# Changing a nanobody against a DUF1127 protein

A leucine at the end of a short helix, just before a glycine turn, is the landmark of this site on the DUF1127 domain-containing protein from Rhodobacterales. Neighbouring helices add a mixture of greasy and charged side chains. Nothing was measured in the lab: every structure and outcome here was computed.

Target: MAYYNDVAQRSDLVERILGTAARLFEAAAERRAQQRIYRTTLTELNALSNRELADLGLHRSELKRVAWESAQDVAA

Starting nanobody: QVQLQESGGGLVQAGGSLRLSCAASGNFERVLLAGWYRQAPGKEREFVASIIRRGTAYYADSVKGRFTISRDNAKNTVYLQMNSLKPEDTAVYYCAVLTLSFSGGGGLKKYWGQGTQVTVSS

This is the structural model for those sequences.
Amino acid sequence: MAYYNDVAQRSDLVERILGTAARLFEAAAERRAQQRIYRTTLTELNALSNRELADLGLHRSELKRVAWESAQDVAA
Amino acid sequence: QVQLQESGGGLVQAGGSLRLSCAASGNFERVLLAGWYRQAPGKEREFVASIIRRGTAYYADSVKGRFTISRDNAKNTVYLQMNSLKPEDTAVYYCAVLTLSFSGGGGLKKYWGQGTQVTVSS
């Protein structure tokens, strides 16, 4: 009787730990993807001339915000 | 490729209002910003307003306080609410979208709509 209760509780705990680890891995993977999007976006925007940015309604001081906001949704 | 369809243009009396819509369709790349531009006869195309992915908006000085850009991401649509219209606002209004591609040659791409006429009479 106590053996079955111990196994069931340990199995539930293991499942909670594995579930938490999976969620942490997925969150870390999403943050890495966000960072790749951010860096690529910022690199491309920084390559534009000040005139090209002005034609978009942007100043160079805004490019980090644009890149960061673009990266907040990994899906396109 | 991205296709843009503007609507909502027309003839309106000075002091009136119009709302332009720009619906985007096609094979989407990552959209960095969307915006409105205008071109009056004999003039160069000029920036009117833009909005980035998370909703921050930018405006030309000539339209601040009168025009509002907004978007509905679920509908892939950008709006320009134009209030207190003046004859000087008469122009063809173009929707534009700036995208970033991670595939192929990569890089930034700009797409334009066909334009919609806005005429503001005295």

Numbering runs sequentially along each chain, with no antibody scheme. At the start, the nanobody's framework met the target around Leu56, CDR2 lay along the helix bearing Glu62 and Glu69, and CDR3 covered the stretch from Ile37 to Leu48. This design was the first lead.

1. The variant with Ile52 to Arg and Arg53 to Trp was predicted to bind worse. In CDR2, Ile52 had rested on the target's Val66 and Glu69, and Arg53 had formed a salt bridge with Asp73. The new complex could not be placed reliably, so its contacts offered no explanation.

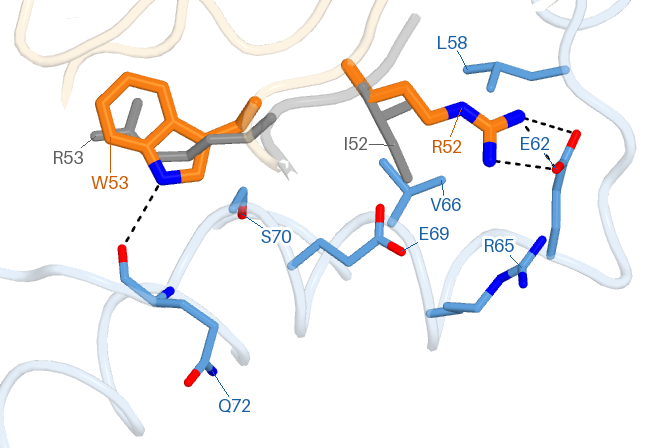
Ile52 to Arg and Arg53 to Trp near the target's Val66, Glu69 and Ser70, with old side chains gray, new ones orange and target residues blue. Dashes in these pictures mark polar contacts in a single prediction; the text follows the consensus of the predictions, so the two can differ.

2. With Arg54 to Tyr, predicted binding held steady. The CDR2 ring kept the arginine's packing on the target's Glu69 and Gln72 and also reached Asp73, suggesting that positive charge was dispensable here. The current lead stayed.

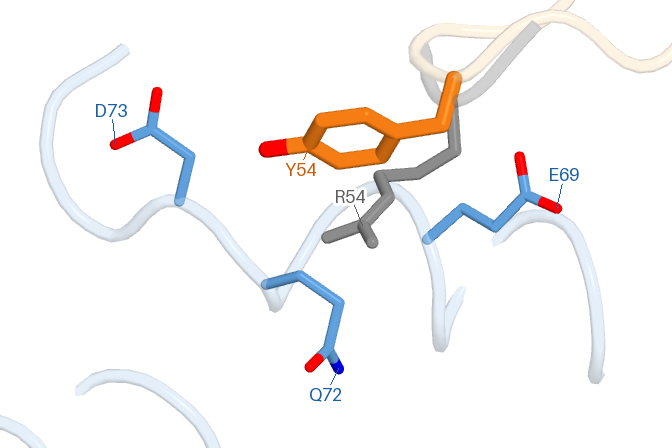
Arg54 to Tyr beside the target's Glu69, Gln72 and Asp73.

3. Ile52 to Thr and Arg53 to Pro together helped predicted binding. Thr52 gave up the target's Val66 but hydrogen-bonded to Glu69, while Pro53 lost the Asp73 salt bridge and made no lasting contact. A hydroxyl may suit that glutamate, or proline may steady the loop. Both changes entered the current lead.

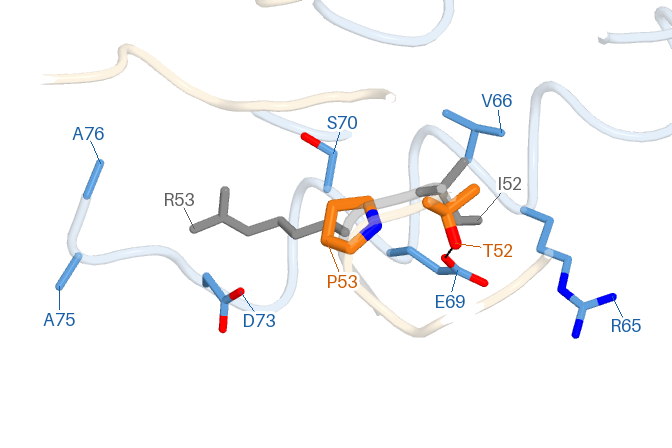
Ile52 to Thr and Arg53 to Pro with the target's Val66, Glu69, Ser70 and Asp73.

4. The candidate with Phe28 to Leu, Leu32 to Ile and Gly106 to Pro was predicted to bind better. Position 28 stayed off the target. In CDR1, Ile32 added the target's Ser70 to the existing Thr41 contact, and in CDR3, Pro106 reached Thr40, which glycine had not. The binder's Tyr58 gained a hydrogen bond to Glu62, while Arg30 lost its bonds to the target backbone. Closer packing or a stiffer CDR3 could explain the gain, and all three changes were kept.

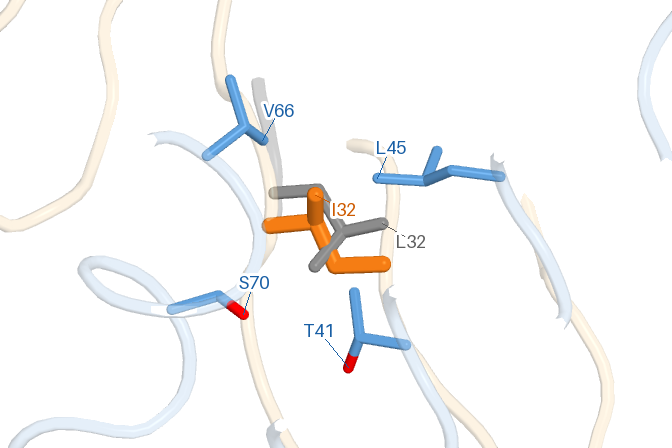
Leu32 to Ile among the target's Thr41, Leu45, Val66 and Ser70.

5. Introducing Leu98 to Ile and Leu108 to Glu in CDR3 gave far looser predicted binding. Ile98 still met the target's Leu56, but Glu108 only grazed Leu48 and Leu56, where leucine had packed on Glu44 and Leu48. CDR1 lost packing too. A carboxylate among leucines and near a glutamate was the likelier culprit, though it was not tested alone.

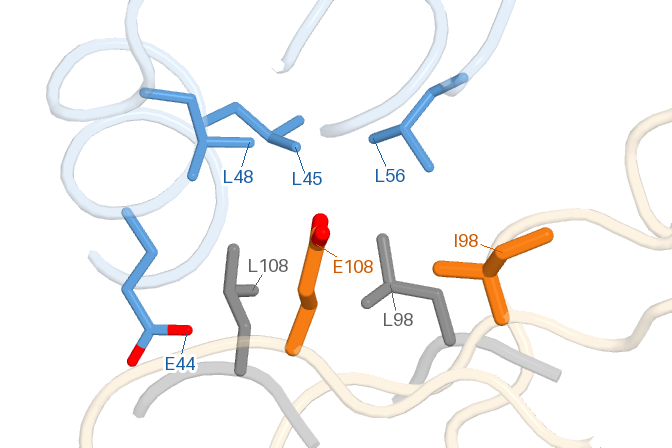
Leu98 to Ile and Leu108 to Glu with the target's Glu44, Leu48 and Leu56.

6. Arg54 to Tyr, paired with Gly107 to Arg, hurt predicted binding. Tyr54 added the target's Trp68 to its Glu69 and Gln72 contacts, while Arg107, like glycine, only brushed Glu44. Elsewhere, the binder's Tyr58 lost its bond to Glu62 and Phe102 left Thr40, so the cost may have been indirect.

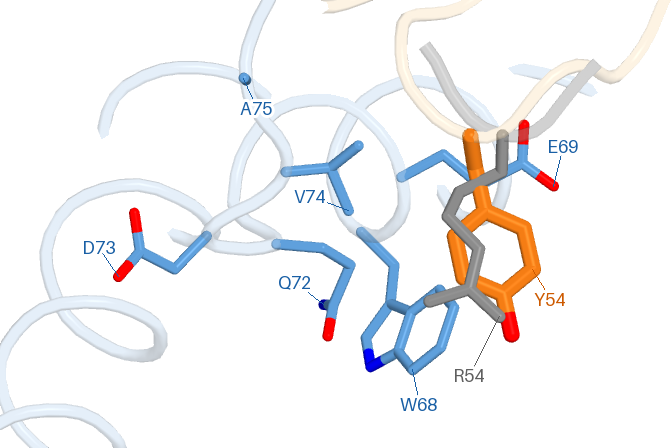
Arg54 to Tyr near the target's Trp68, Glu69 and Gln72.

7. The combination of Ile32 to Arg, Tyr58 to Arg and Leu108 to Ile was predicted to bind far worse. No dependable arrangement emerged, so blame could not be assigned. The changes did put charges at two packing positions, including the CDR2 tyrosine that had covered the target's Leu58, Glu62 and Val66.

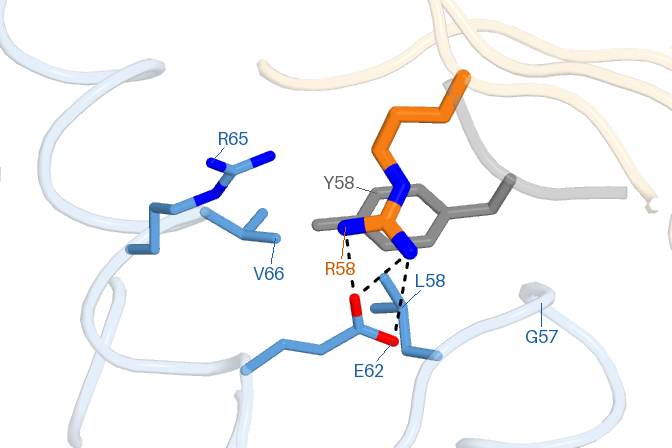
Tyr58 to Arg near the target's Leu58, Glu62 and Val66.

8. With Thr56 to Ser and Tyr58 to Asn in CDR2, predicted binding loosened. Ser56 kept the hydrogen bond to the target's Glu69 and added one to Arg65. Asn58 bonded to Glu62 and the Gly57 backbone but lost the ring's packing. The extra polar contacts apparently could not replace cover over the target's Leu58 and Val66.

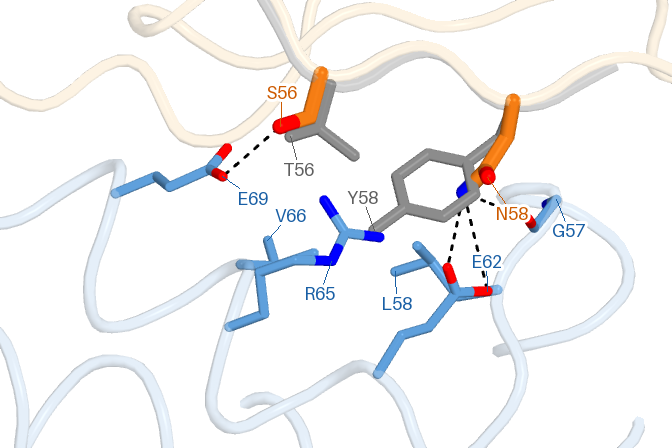
Thr56 to Ser and Tyr58 to Asn with the target's Gly57, Leu58, Glu62, Arg65 and Glu69.

9. Leu33 to Phe, on its own, hurt predicted binding badly. This CDR1 residue had packed on the target's Leu58, and the ring reached Leu56 as well. However, the binder's Tyr37 shifted its backbone hydrogen bond from Asp55 to Leu56, and Tyr58 lost its Leu58 packing and Glu62 bond. The ring was probably too bulky and displaced its neighbours.

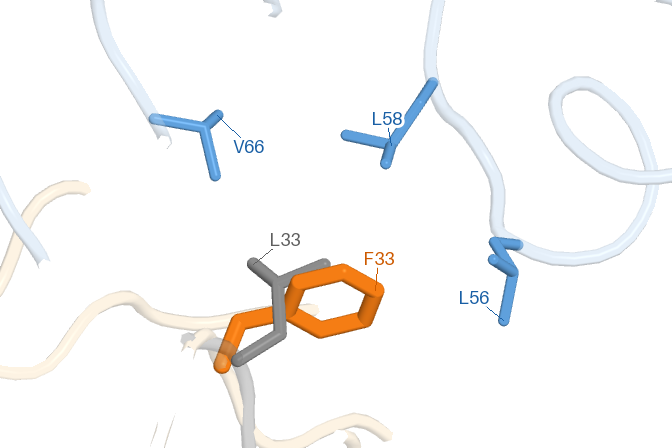
Leu33 to Phe against the target's Leu56, Leu58 and Val66.

10. The Arg30 to Asn variant was predicted to bind better. The CDR1 arginine had packed on the target's Ile37, whereas asparagine only skimmed Ile37 and Val74. The binder's Thr56 gained packing on Arg65. These contacts hardly explained the gain, though shedding a long, charged side chain may have eased the fit. Asn30 joined the current lead.

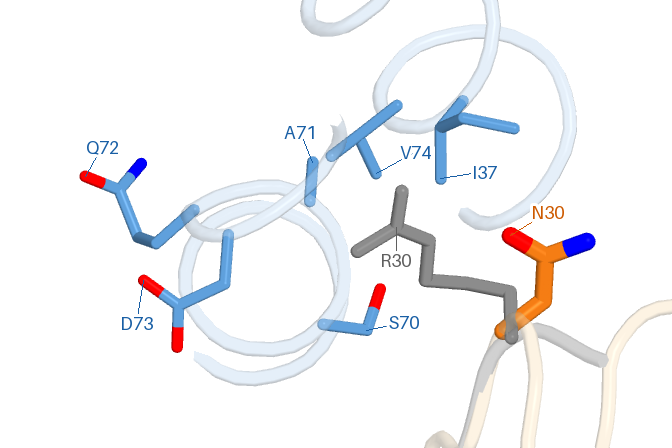
Arg30 to Asn near the target's Ile37 and Val74.

11. Introducing Ile32 to Leu and Tyr58 to Phe weakened predicted binding. Leu32 kept the target's Thr41 and Ser70 and added Leu45. Phe58 preserved the ring's packing but had no hydroxyl for Glu62, and the binder's Ser50 lost its bond to the Leu56 backbone. The missing hydroxyl was a plausible cause, though the reversal at 32 may also have mattered.

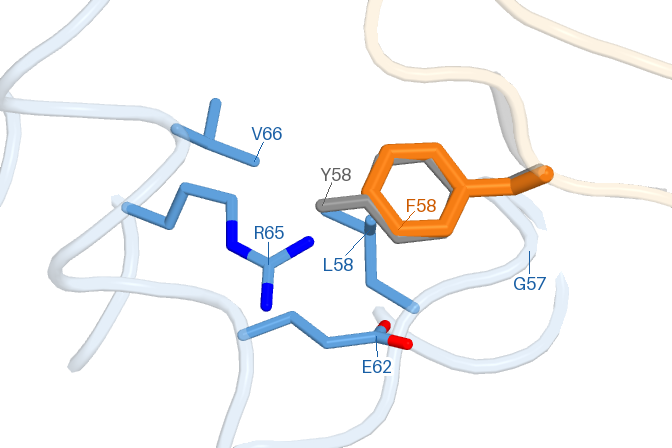
Tyr58 to Phe beside the target's Leu58, Glu62 and Val66.

12. Phe102 to Glu with Gly107 to Arg neither helped nor hurt predicted binding. In CDR3, position 102 traded packing on the target's Arg36, Ile37 and Thr40 for a salt bridge with Arg36, while Arg107 again only brushed Glu44. Neither change was kept.

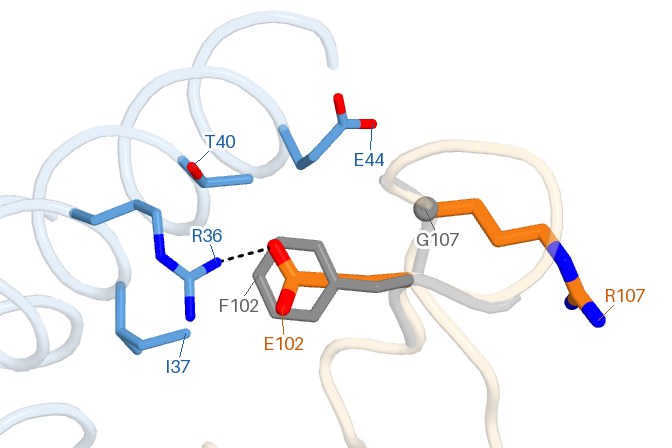
Phe102 to Glu and Gly107 to Arg with the target's Arg36, Ile37, Thr40 and Glu44.

13. The candidate with Thr56 to Ser, Tyr58 to Asn and Phe102 to Leu was predicted to bind worse. Ser56 and Asn58 made the same hydrogen bonds as in candidate 8, again without the tyrosine's packing, and Leu102 made only glancing contact with the target's Ile37 and Thr40. The CDR2 pair had already fared poorly, so the leucine need not have been responsible.

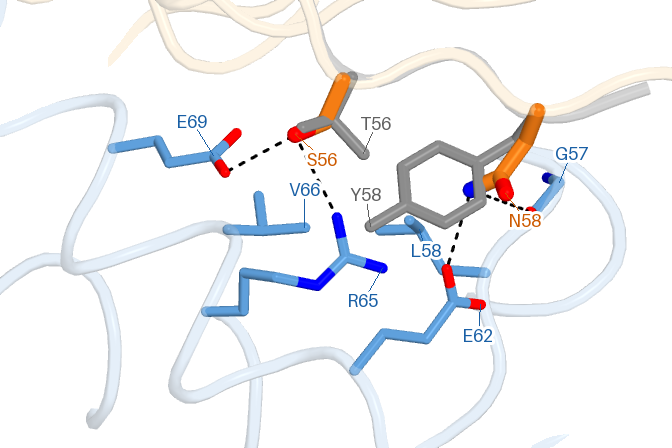
Thr56 to Ser and Tyr58 to Asn beside the target's Leu58, Glu62, Arg65, Val66 and Glu69.

14. With Asn30 to Leu, predicted binding fell. Leucine restored packing on the target's Ile37, but the binder's Leu33 left Val66, Leu100 left Thr41 and Phe102 left Arg36. Both residues that pressed on Ile37 from here, arginine and leucine, did worse than asparagine, suggesting that a light touch suited this spot.

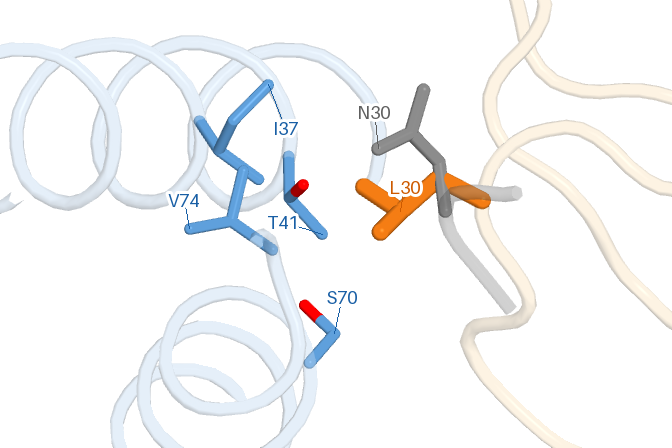
Asn30 to Leu near the target's Ile37, Thr41 and Val74.

15. Phe102 to Met made little difference to predicted binding. Methionine kept the target's Thr40 but let go of Arg36 and Ile37, implying that the ring's wider reach contributed little. The current lead stayed.

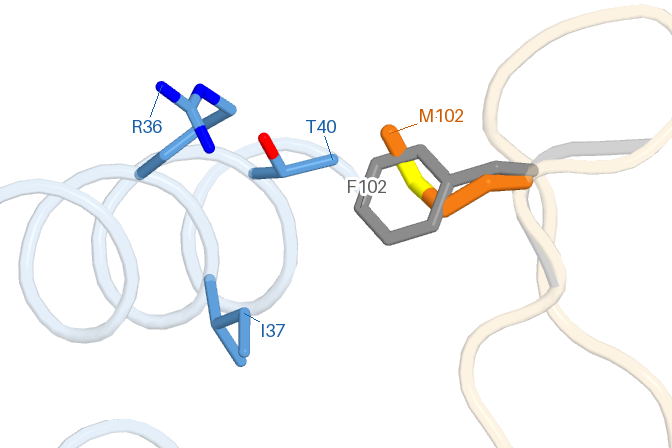
Phe102 to Met with the target's Arg36, Ile37 and Thr40.

16. The Phe102 to Ser variant was predicted to bind about the same. Serine made no persistent contact, and the binder's Leu100 slipped off the target's Thr41. Position 102 therefore seemed to bear little load. Phenylalanine was retained.

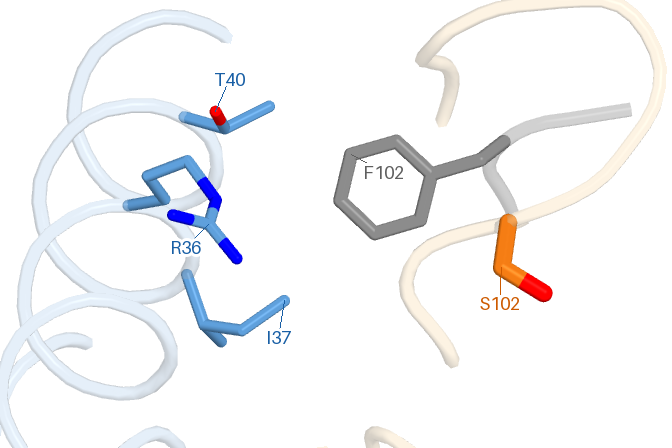
Phe102 to Ser near the target's Arg36, Ile37 and Thr40.

17. Introducing Pro53 to Asn, Leu100 to Ile and Phe102 to Tyr gave looser predicted binding. Asn53 only grazed the target's Ser70 and Asp73, where proline had come to pack on Ser70. Ile100 added Glu44 to its Thr40 and Thr41 contacts, and Tyr102 held only Thr40. Given the tolerance at 102, suspicion fell on the other two changes, which could not be separated.

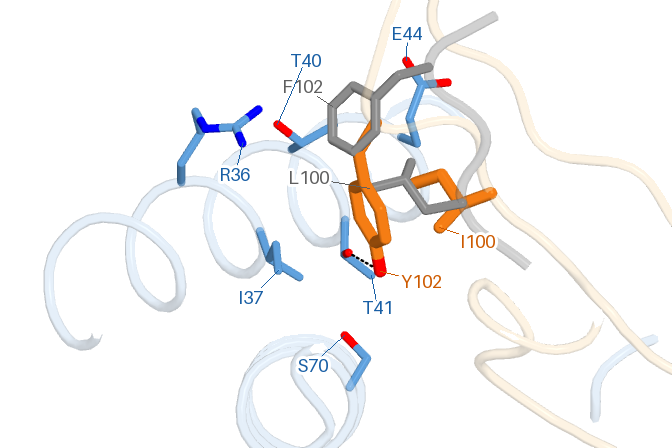
Leu100 to Ile and Phe102 to Tyr with the target's Arg36, Thr40, Thr41 and Glu44.

The best design was candidate 10, carrying Phe28 to Leu, Arg30 to Asn, Leu32 to Ile, Ile52 to Thr, Arg53 to Pro and Gly106 to Pro. Its interface was modelled with confidence, and it was predicted to bind far better than the start.

Final nanobody: QVQLQESGGGLVQAGGSLRLSCAASGNLENVILAGWYRQAPGKEREFVASITPRGTAYYADSVKGRFTISRDNAKNTVYLQMNSLKPEDTAVYYCAVLTLSFSGGPGLKKYWGQGTQVTVSS

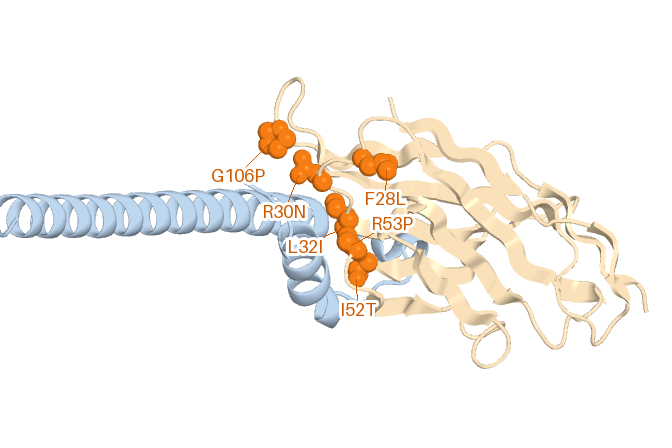
The final complex, with the target pale blue, the binder pale orange and side chains that differ from the start as orange spheres.

The predictions favor snug, moderately sized nonpolar side chains over the target's leucines: binder Leu33 on Leu58, Leu98 on Leu56 and Leu108 on Leu48, with framework Tyr37 and Phe47 against the Asp55 to Gly57 turn. Along the Glu62 to Glu69 helix they favor hydroxyls, with Thr52 bonding to Glu69 and Tyr58 both packing and bonding to Glu62. Ile32, Pro53 and Pro106 belong to the favored set, although none was isolated. Position 30 appears to prefer a small polar residue, while 102 tolerates a wide range. The predictions argue against extra bulk at 33 and, less directly, against charge at 32, 52, 58 or 108, or giving up either the ring or the hydroxyl of Tyr58.